Designing a nanobody against a DUF3310 protein

The target, a DUF3310 domain-containing protein from Veillonella caviae: MSDAVNHPSHYNQGAIEVIDFIEDRGFNFNVGNAVKYICRAPYKGKYVEDLQKAVFYLKRQRELNSKKKHKIGHLDVYDFAKHLPERLRIVIFIIDDISITNKIGRYYDMAIENLQEEIKIVQEDK

The starting nanobody: QVQLQESGGGLVQPGGSLRLSCTASESISGWLSIGWYRQISGKERELVARIRIESGIEDYSDSVKGRFTITRDNTKNTVYLQMNSLKRGDTAVYYCNAAERRGGVYYEIWGQGTQVTVSS

A model of the two together, with the target as the first chain:
């Protein structure tokens, strides 16, 4: 398999890499995977499946009932997410706000709800 | 449909100041964020300043820190961008942007933009 198949064009081209943002925010396994799948969904040909994986990881994180916030990093969340479709960009903003909110569970629920709305819209178009 | 109305752009000399305003057509209570982005000619839109509504935390791009200040007036559903020590590189169209809450989910909305030109 050539490097072209494993070289996603969007999240590698001059923008903040997913792994750099994950490290900058100190995302754990669940949140890191959710962000990874959100960011790859538009570009890997399995849009709904990748968003469903992101929902799975966010639900796992939500079920822990952790009160742990993300690190406050130095990379700008808009610069990271600006090339994503609108609803996915908003989900990344919601996840990023967990670094500063005391309503941690509420924000995981908000992220899940917004992803599920996107999945519903796409499935109804088909 | 919620609308964002910008005003306050114009022509100013280097070192000068301008104050932009953005008024939402309804309450911004419960929204995720509201703020300012700019598009310098030939470049992509970039963050200038944003308020995260619940926390009150302000985000600034590095290029404007110490020179620009975002503030909000919830009684008028308005945010302001005070722009001091303006440089020629600040010349851009400035857009108000918000993540508005509707029915439990969020939508991004943009204003029409206002031109700021820094020239001697």
């Amino acid at each position: 398999m050539s490097d072209a198949v494993n070289h996603p064009s969007h999240y590698n081209q001059g923008a903040i890499e997913v792994i750099d943002f994950i490290e900058d925010r100190g995302f754990n396994f669940n949140v890191g995977n959710a962000v990874k799948y959100i960011c790859r969904a538009p570009y890997k040909g399995k849009y709904v499946e990748d968003l469903q994986k992101a929902v799975f990881y966010l639900k796992r994180q939500r079920e822990l009932n952790s009160k742990k916030k993300h690190k406050i990093g130095h990379l700008d969340v808009y610069d990271f997410a600006k090339h994503l479709p609108e609803r996915l960009r908003i989900v990344i903003f919601i996840i990023d706000d967990i670094s500063i909110t005391n309503k941690i569970g509420r924000y995981y629920d908000m992220a899940i709800e917004n992803l599920q709305e996107e999945i519903k819209i796409v499935q109804e178009d088909k | 449909q919620v609308q964002l109305q910008e005003s306050g752009g114009g022509l100013v000399q280097p070192g000068g100041s301008l104050r932009l305003s953005c008024t939402a057509s309804e309450s911004i209570s419960g929204w995720l964020s509201i703020g300012w982005y700019r598009q310098i000619s030939g470049k992509e839109r970039e963050l200038v300043a944003r308020i995260r509504i619940e926390s009150g935390i302000e985000d600034y791009s590095d290029s404007v820190k110490g020179r620009f200040t975002i503030t909000r007036d919830n009684t008028k559903n308005t945010v302001y961008l005070q722009m001091n020590s303006l440089k020629r590189g600040d010349t851009a169209v400035y857009y108000c942007n918000a993540a508005e809450r509707r029915g439990g989910v969020y939508y991004e909305i943009w204003g029409q933009g206002t031109q700021v030109t820094v020239s001697s």

The site is largely helical. Its hydrophobic patch, including Ile90, Phe93, Ile94 and Ile100, lies among charged residues such as Asp76, Arg89, Asp96, Asp97 and Lys103. All replacements are in the binder, and numbering runs sequentially along each chain, without an antibody scheme. Every structure and binding outcome here is computed, not measured.

1. Problem: How does predicted binding shift, if at all, with Y106H/Y107R? Solution: It shifts far downward, with no reliable pose. In CDR3, Tyr106 originally packs against target Ile90, Ile94 and Met110, and Tyr107 against target Arg87. Histidine may be too polar for that patch, and arginine may repel Arg87, but neither is tested alone.

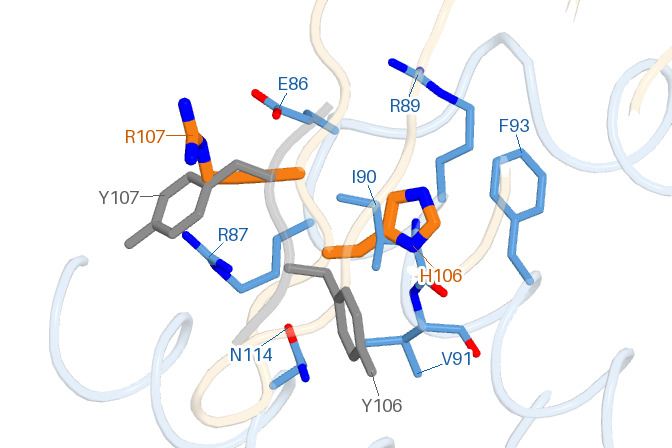
Y106H/Y107R laid onto the earlier pose near target Arg87, Ile90 and Asn114, with old side chains gray, new ones orange and target residues blue. Only one of the repeated predictions is pictured each time, with dashes for its possible hydrogen bonds; only those that persist from model to model count as bonds in the text.

2. Problem: I need a binder at least as good as the best design so far. Does V105L clear that bar? Solution: Yes, it is predicted to surpass it, and is carried forward. Val105 in CDR3 rests on target Asn114. Leucine keeps that contact and also reaches Glu117, so its extra length probably covers more of the helix.

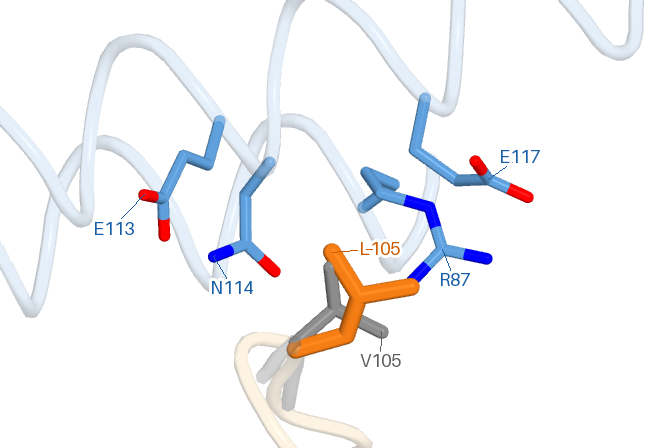
V105L with target Glu113, Asn114 and Glu117.

3. Problem: Is E54D an upgrade or a downgrade? Solution: Neither; it is a predicted sideways move and is not kept. The shorter CDR2 acid retains the salt bridge to target Lys103 and hydrogen bonds to target Thr101 and Tyr107, so either length seems to serve. Elsewhere, binder Leu47 loses contact with target Asp76.

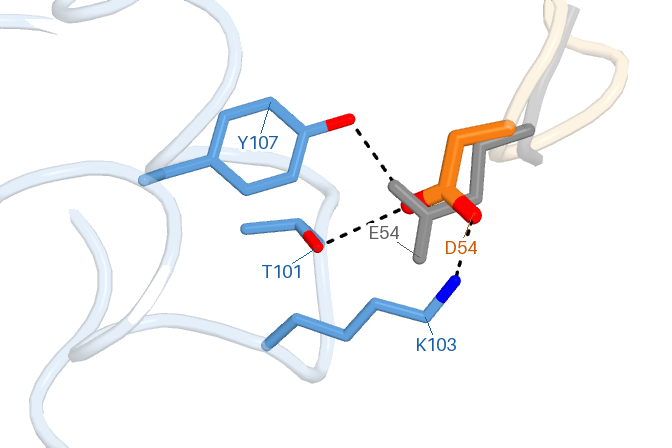
E54D with target Thr101, Lys103 and Tyr107.

4. Problem: Is S55Q/L105F/Y107G tolerated without loss of affinity? Solution: No, predicted affinity falls. Gln55 in CDR2 adds target Thr101 to its Ile100 contact, and Phe105 adds target Glu113. Gly107, however, gives up the tyrosine's packing on target Arg87 and only grazes Glu86 and Ile90. Losing that ring may outweigh the gains.

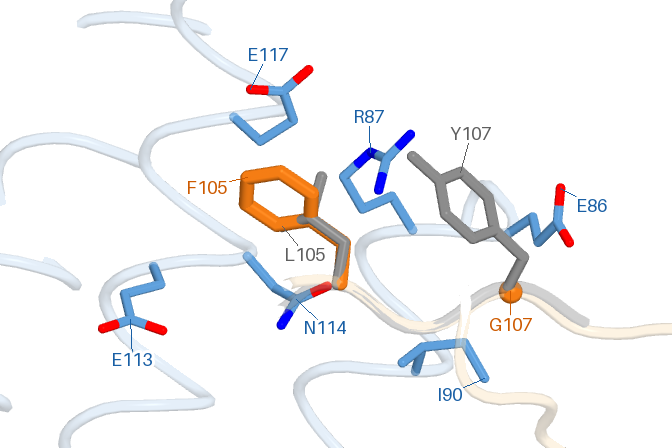
L105F/Y107G with target Glu86, Arg87, Ile90 and Glu113.

5. Problem: Which way does L32I/E54D move binding? Solution: Far downward, in the prediction. Leu32 in CDR1 touches target Ile94 and Tyr107, whereas isoleucine keeps only Ile94. Asp54 also stops packing on that tyrosine, and binder Trp110 leaves target Tyr78. Since E54D alone is neutral, suspicion falls on isoleucine, whose branch near the backbone may fit poorly.

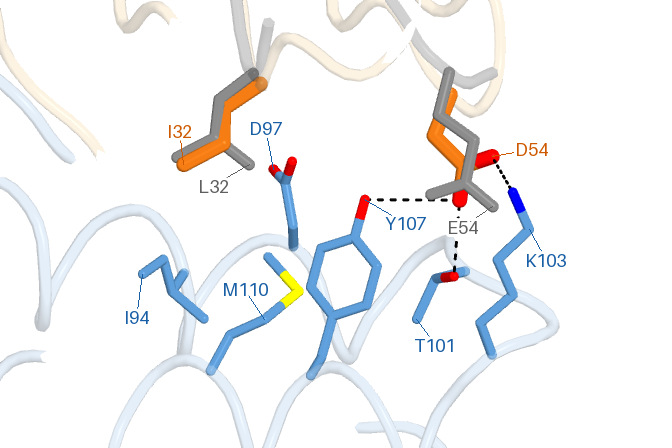
L32I/E54D with target Ile94, Lys103 and Tyr107.

6. Problem: Does L32I/L105Y/Y107F at least match the best design so far? Solution: No, it is predicted to fall far short. No dependable pose emerges to show what becomes of the old contacts with target Ile94, Asn114 and Arg87. L32I again accompanies a large loss, though the CDR3 replacements could contribute.

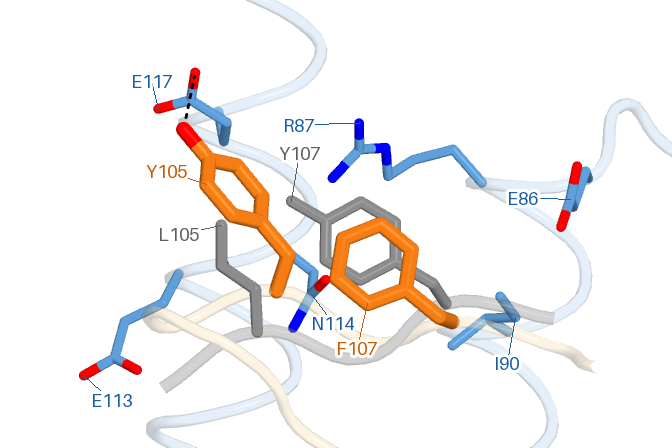
L105Y/Y107F with target Arg87, Asn114 and Glu117.

7. Problem: For binding, is R52Y/S55G/I57Y a step up or down? Solution: A large predicted step down. In CDR2, Arg52 forms salt bridges with target Asp96 and Asp97; tyrosine packs on Asp97 and Ile100 but cannot pair with their neighbouring charges. Gly55 loses its hold on target Ile100, while Tyr57 maintains that contact. The missing salt bridges are the likeliest cost.

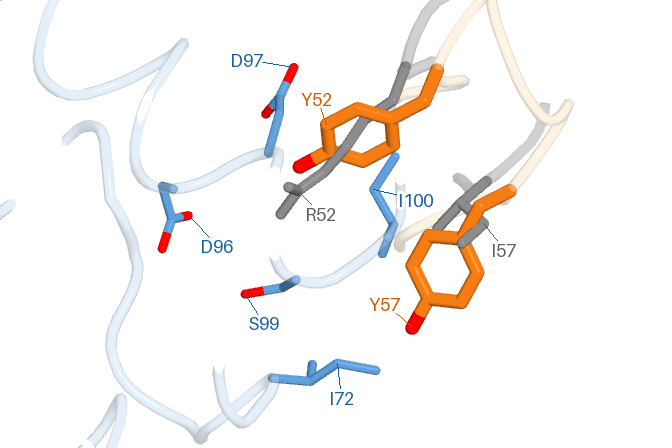
R52Y/I57Y with target Asp96, Asp97 and Ile100.

8. Problem: Does affinity survive R52F/G104K/Y106D? Solution: No, predicted affinity drops sharply, and the pose is uncertain. Phe52 removes the charge facing the target aspartates, Lys104 adds bulk where glycine skims target Glu113 and Asn114, and Asp106 puts an acid where a ring meets target Met110. Any of these could be responsible.

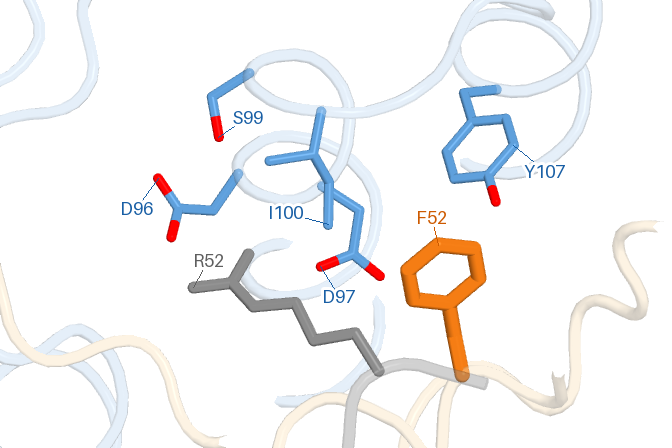
R52F with target Asp96, Asp97 and Ile100.

9. Problem: Can you tell me how binding shifts with R50G/I57L/Y106H? Solution: It is predicted to shift far downward, without a settled pose. Glycine cannot make the salt bridge from CDR2 Arg50 to target Asp76, and leucine reshapes the side chain facing target Ile100. Y106H appears in another heavy loss, but again not alone.

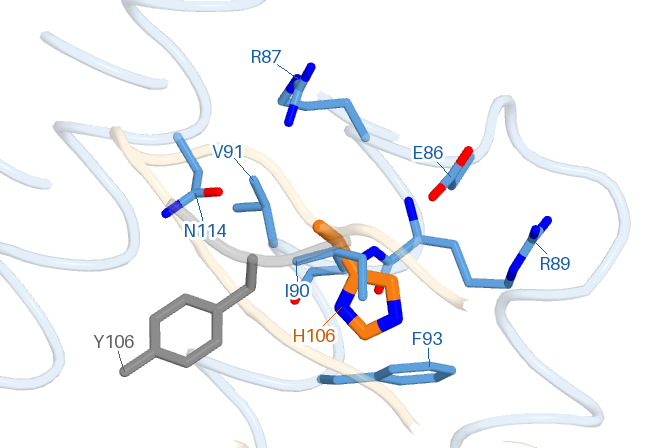
Y106H laid onto the earlier pose near target Arg87, Ile90 and Asn114.

10. Problem: Is R52F/L105K at least as good as the best design so far? Solution: No, it is predicted to be far worse, with no trustworthy pose. Lys105 could in principle pair with target Glu117, which leucine touches. Any such benefit apparently fails to offset losing the Arg52 salt bridges, though the lysine may itself hurt.

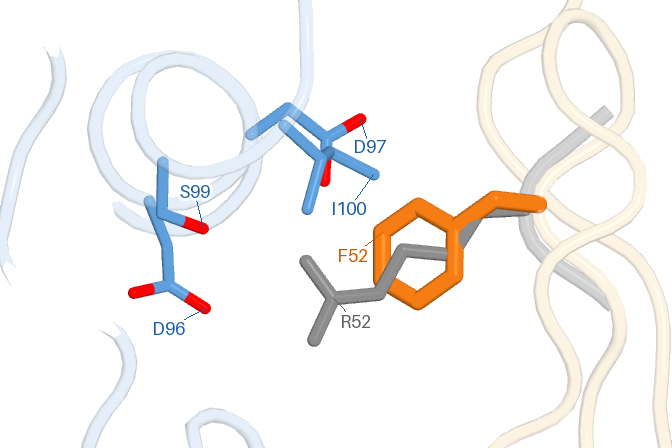
R52F laid onto the earlier pose near target Asp96, Asp97 and Ile100.

11. Problem: Is R52S/L105F/Y107L an upgrade or a downgrade? Solution: A severe predicted downgrade, leaving the placement unresolved. Phe105 enlarges the side chain at target Asn114, and Leu107 removes the ring against target Arg87. Small, polar Ser52 fares no better than the aromatics in earlier mutants, suggesting that the target aspartates need a positive partner.

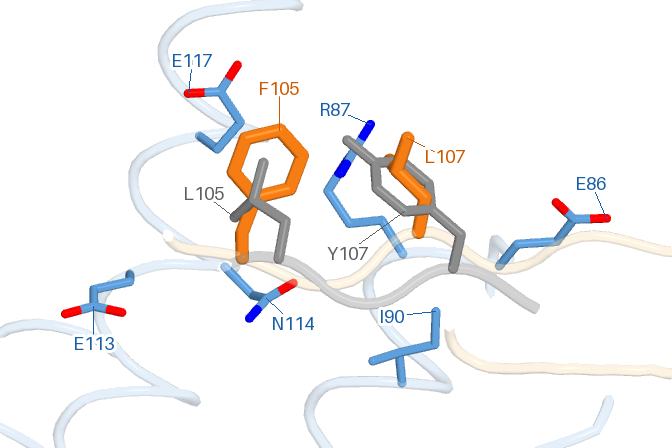
L105F/Y107L with target Arg87, Asn114 and Glu117.

12. Problem: Can the binder take S33Q/Y106F without losing affinity? Solution: Yes, predicted affinity even improves, and both are kept. Ser33 in CDR1 has no lasting contact, but glutamine reaches target Phe93. Phe106 preserves backbone hydrogen bonds to target Arg87 and Asn114 and packs on Ile90, Ile94 and Met110, where tyrosine in the preceding design touches only Met110. Binder Leu105 also gains target Glu113. Dropping the hydroxyl plausibly suits this oily patch, though the credit cannot be divided.

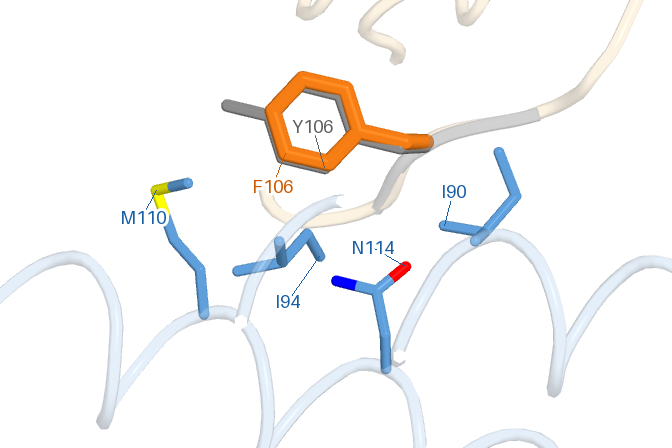
Y106F with target Ile90, Ile94, Met110 and Asn114.

13. Problem: What does E108I do to binding? Solution: Predicted binding falls steeply. Isoleucine in this CDR3 position keeps the backbone hydrogen bond to target Glu86 and adds packing on Ile90, but forfeits the salt bridge to Arg89. Binder Glu44 also loses its hydrogen bond to target His83. The charge pair seems worth more than the packing, even with the like-charged Glu86 nearby.

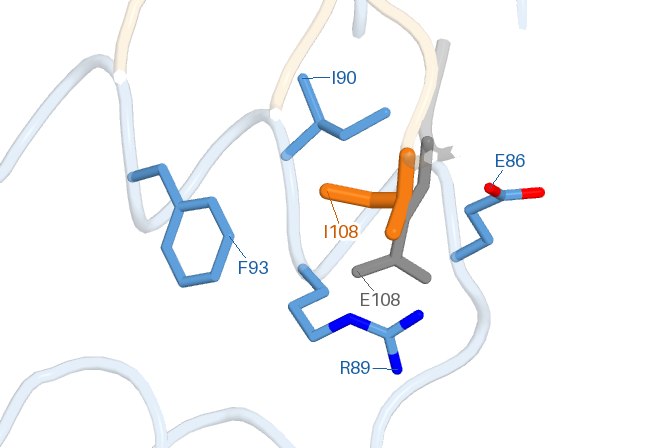
E108I with target Glu86, Arg89 and Ile90.

14. Problem: Does E54D/I57Y/A99I measure up to the best design so far? Solution: Yes, it is predicted to exceed it, and all are carried forward. Tyr57 extends from target Ile100 to Ile72. In CDR3, Ala99 only brushes target Ile90, while isoleucine packs on Ile90 and Phe93. Asp54 holds target Lys103 and Thr101 but loses the hydrogen bond to target Tyr107. As E54D is neutral earlier, the larger side chains probably supply the gain.

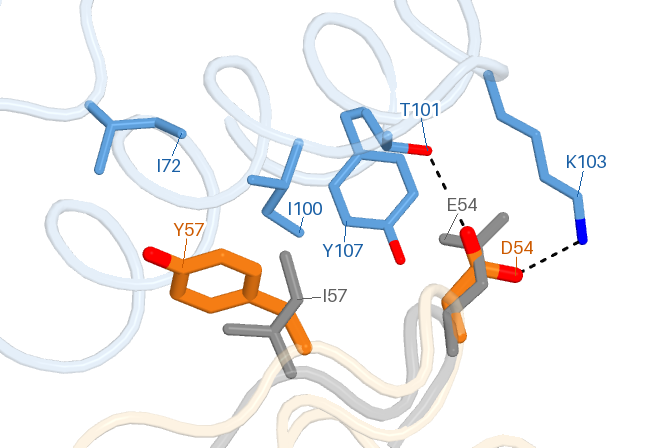
E54D/I57Y with target Ile72, Ile100, Thr101 and Lys103.

15. Problem: Is I99Q an upgrade or a downgrade? Solution: Neither, by the prediction, so Ile99 stays. Glutamine packs on the same target Ile90 and Phe93, and binder Gln33 gains a hydrogen bond to target Asp97. Filling this space may matter more than being strictly hydrophobic.

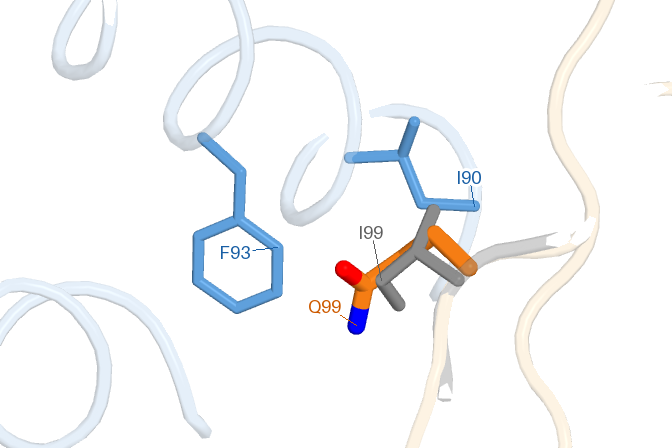
I99Q with target Ile90 and Phe93.

16. Problem: Is G104S/L105Y tolerated? Solution: Yes, with predicted affinity about unchanged, and it is not adopted. Ser104 preserves glycine's backbone hydrogen bond to target Asn114. Tyr105 gives up packing on target Glu113 but hydrogen bonds to Glu117, apparently an even trade.

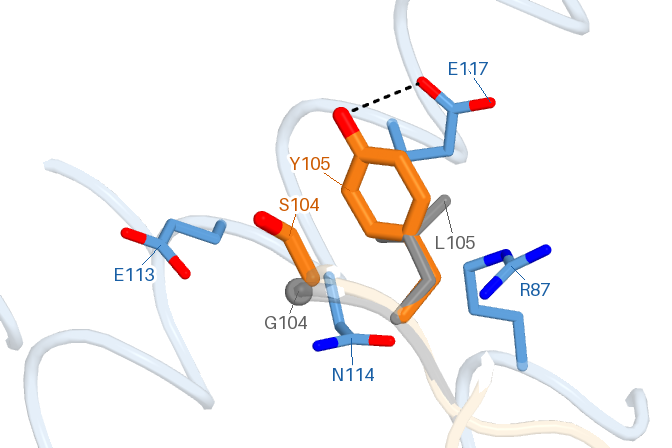
G104S/L105Y with target Glu113, Asn114 and Glu117.

The best design overall is mutant 14, which carries S33Q/E54D/I57Y/A99I/V105L/Y106F. It has a confidently modelled interface and is predicted to bind far better than the starting nanobody.

Its sequence: QVQLQESGGGLVQPGGSLRLSCTASESISGWLQIGWYRQISGKERELVARIRIDSGYEDYSDSVKGRFTITRDNTKNTVYLQMNSLKRGDTAVYYCNAIERRGGLFYEIWGQGTQVTVSS

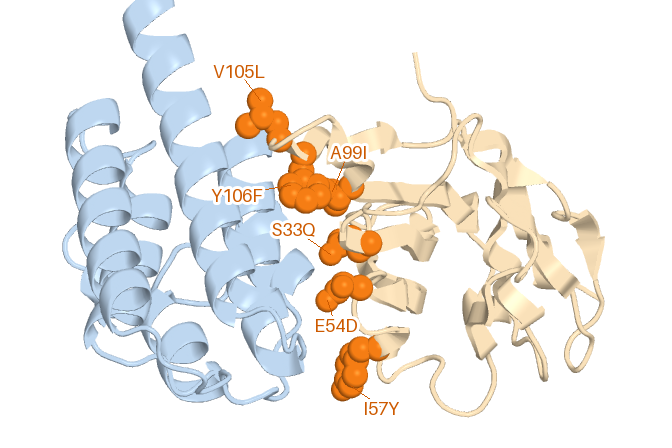
The final complex, with the target pale blue, the binder pale orange and side chains that differ from the start as orange spheres.

What does this target want from a binder? The predictions favor hydrophobic packing framed by matched charges. On the binder, they favor Arg52 facing target Asp96 and Asp97, Glu108 facing Arg89, and either acid at 54 facing Lys103. Binder Arg50 and Glu44 add salt bridges to target Asp76 and Lys82, though neither is tested alone.

For packing, they favor binder Leu32 on target Phe93 and Ile94, Phe106 on Ile94 and Met110, Tyr107 on Arg87, and Tyr57 on Ile72 and Ile100. Binder position 99 accepts isoleucine or glutamine, and 105 favors leucine over valine, with tyrosine tolerated beside Ser104. Backbone hydrogen bonds from binder positions 104, 106 and 108 anchor CDR3.

The clearest replacements to avoid are E108I and L32I. Mutants that remove Arg50 or Arg52, put histidine or aspartate at 106, or strip the ring from 107 are also predicted to bind worse, although each carries other changes.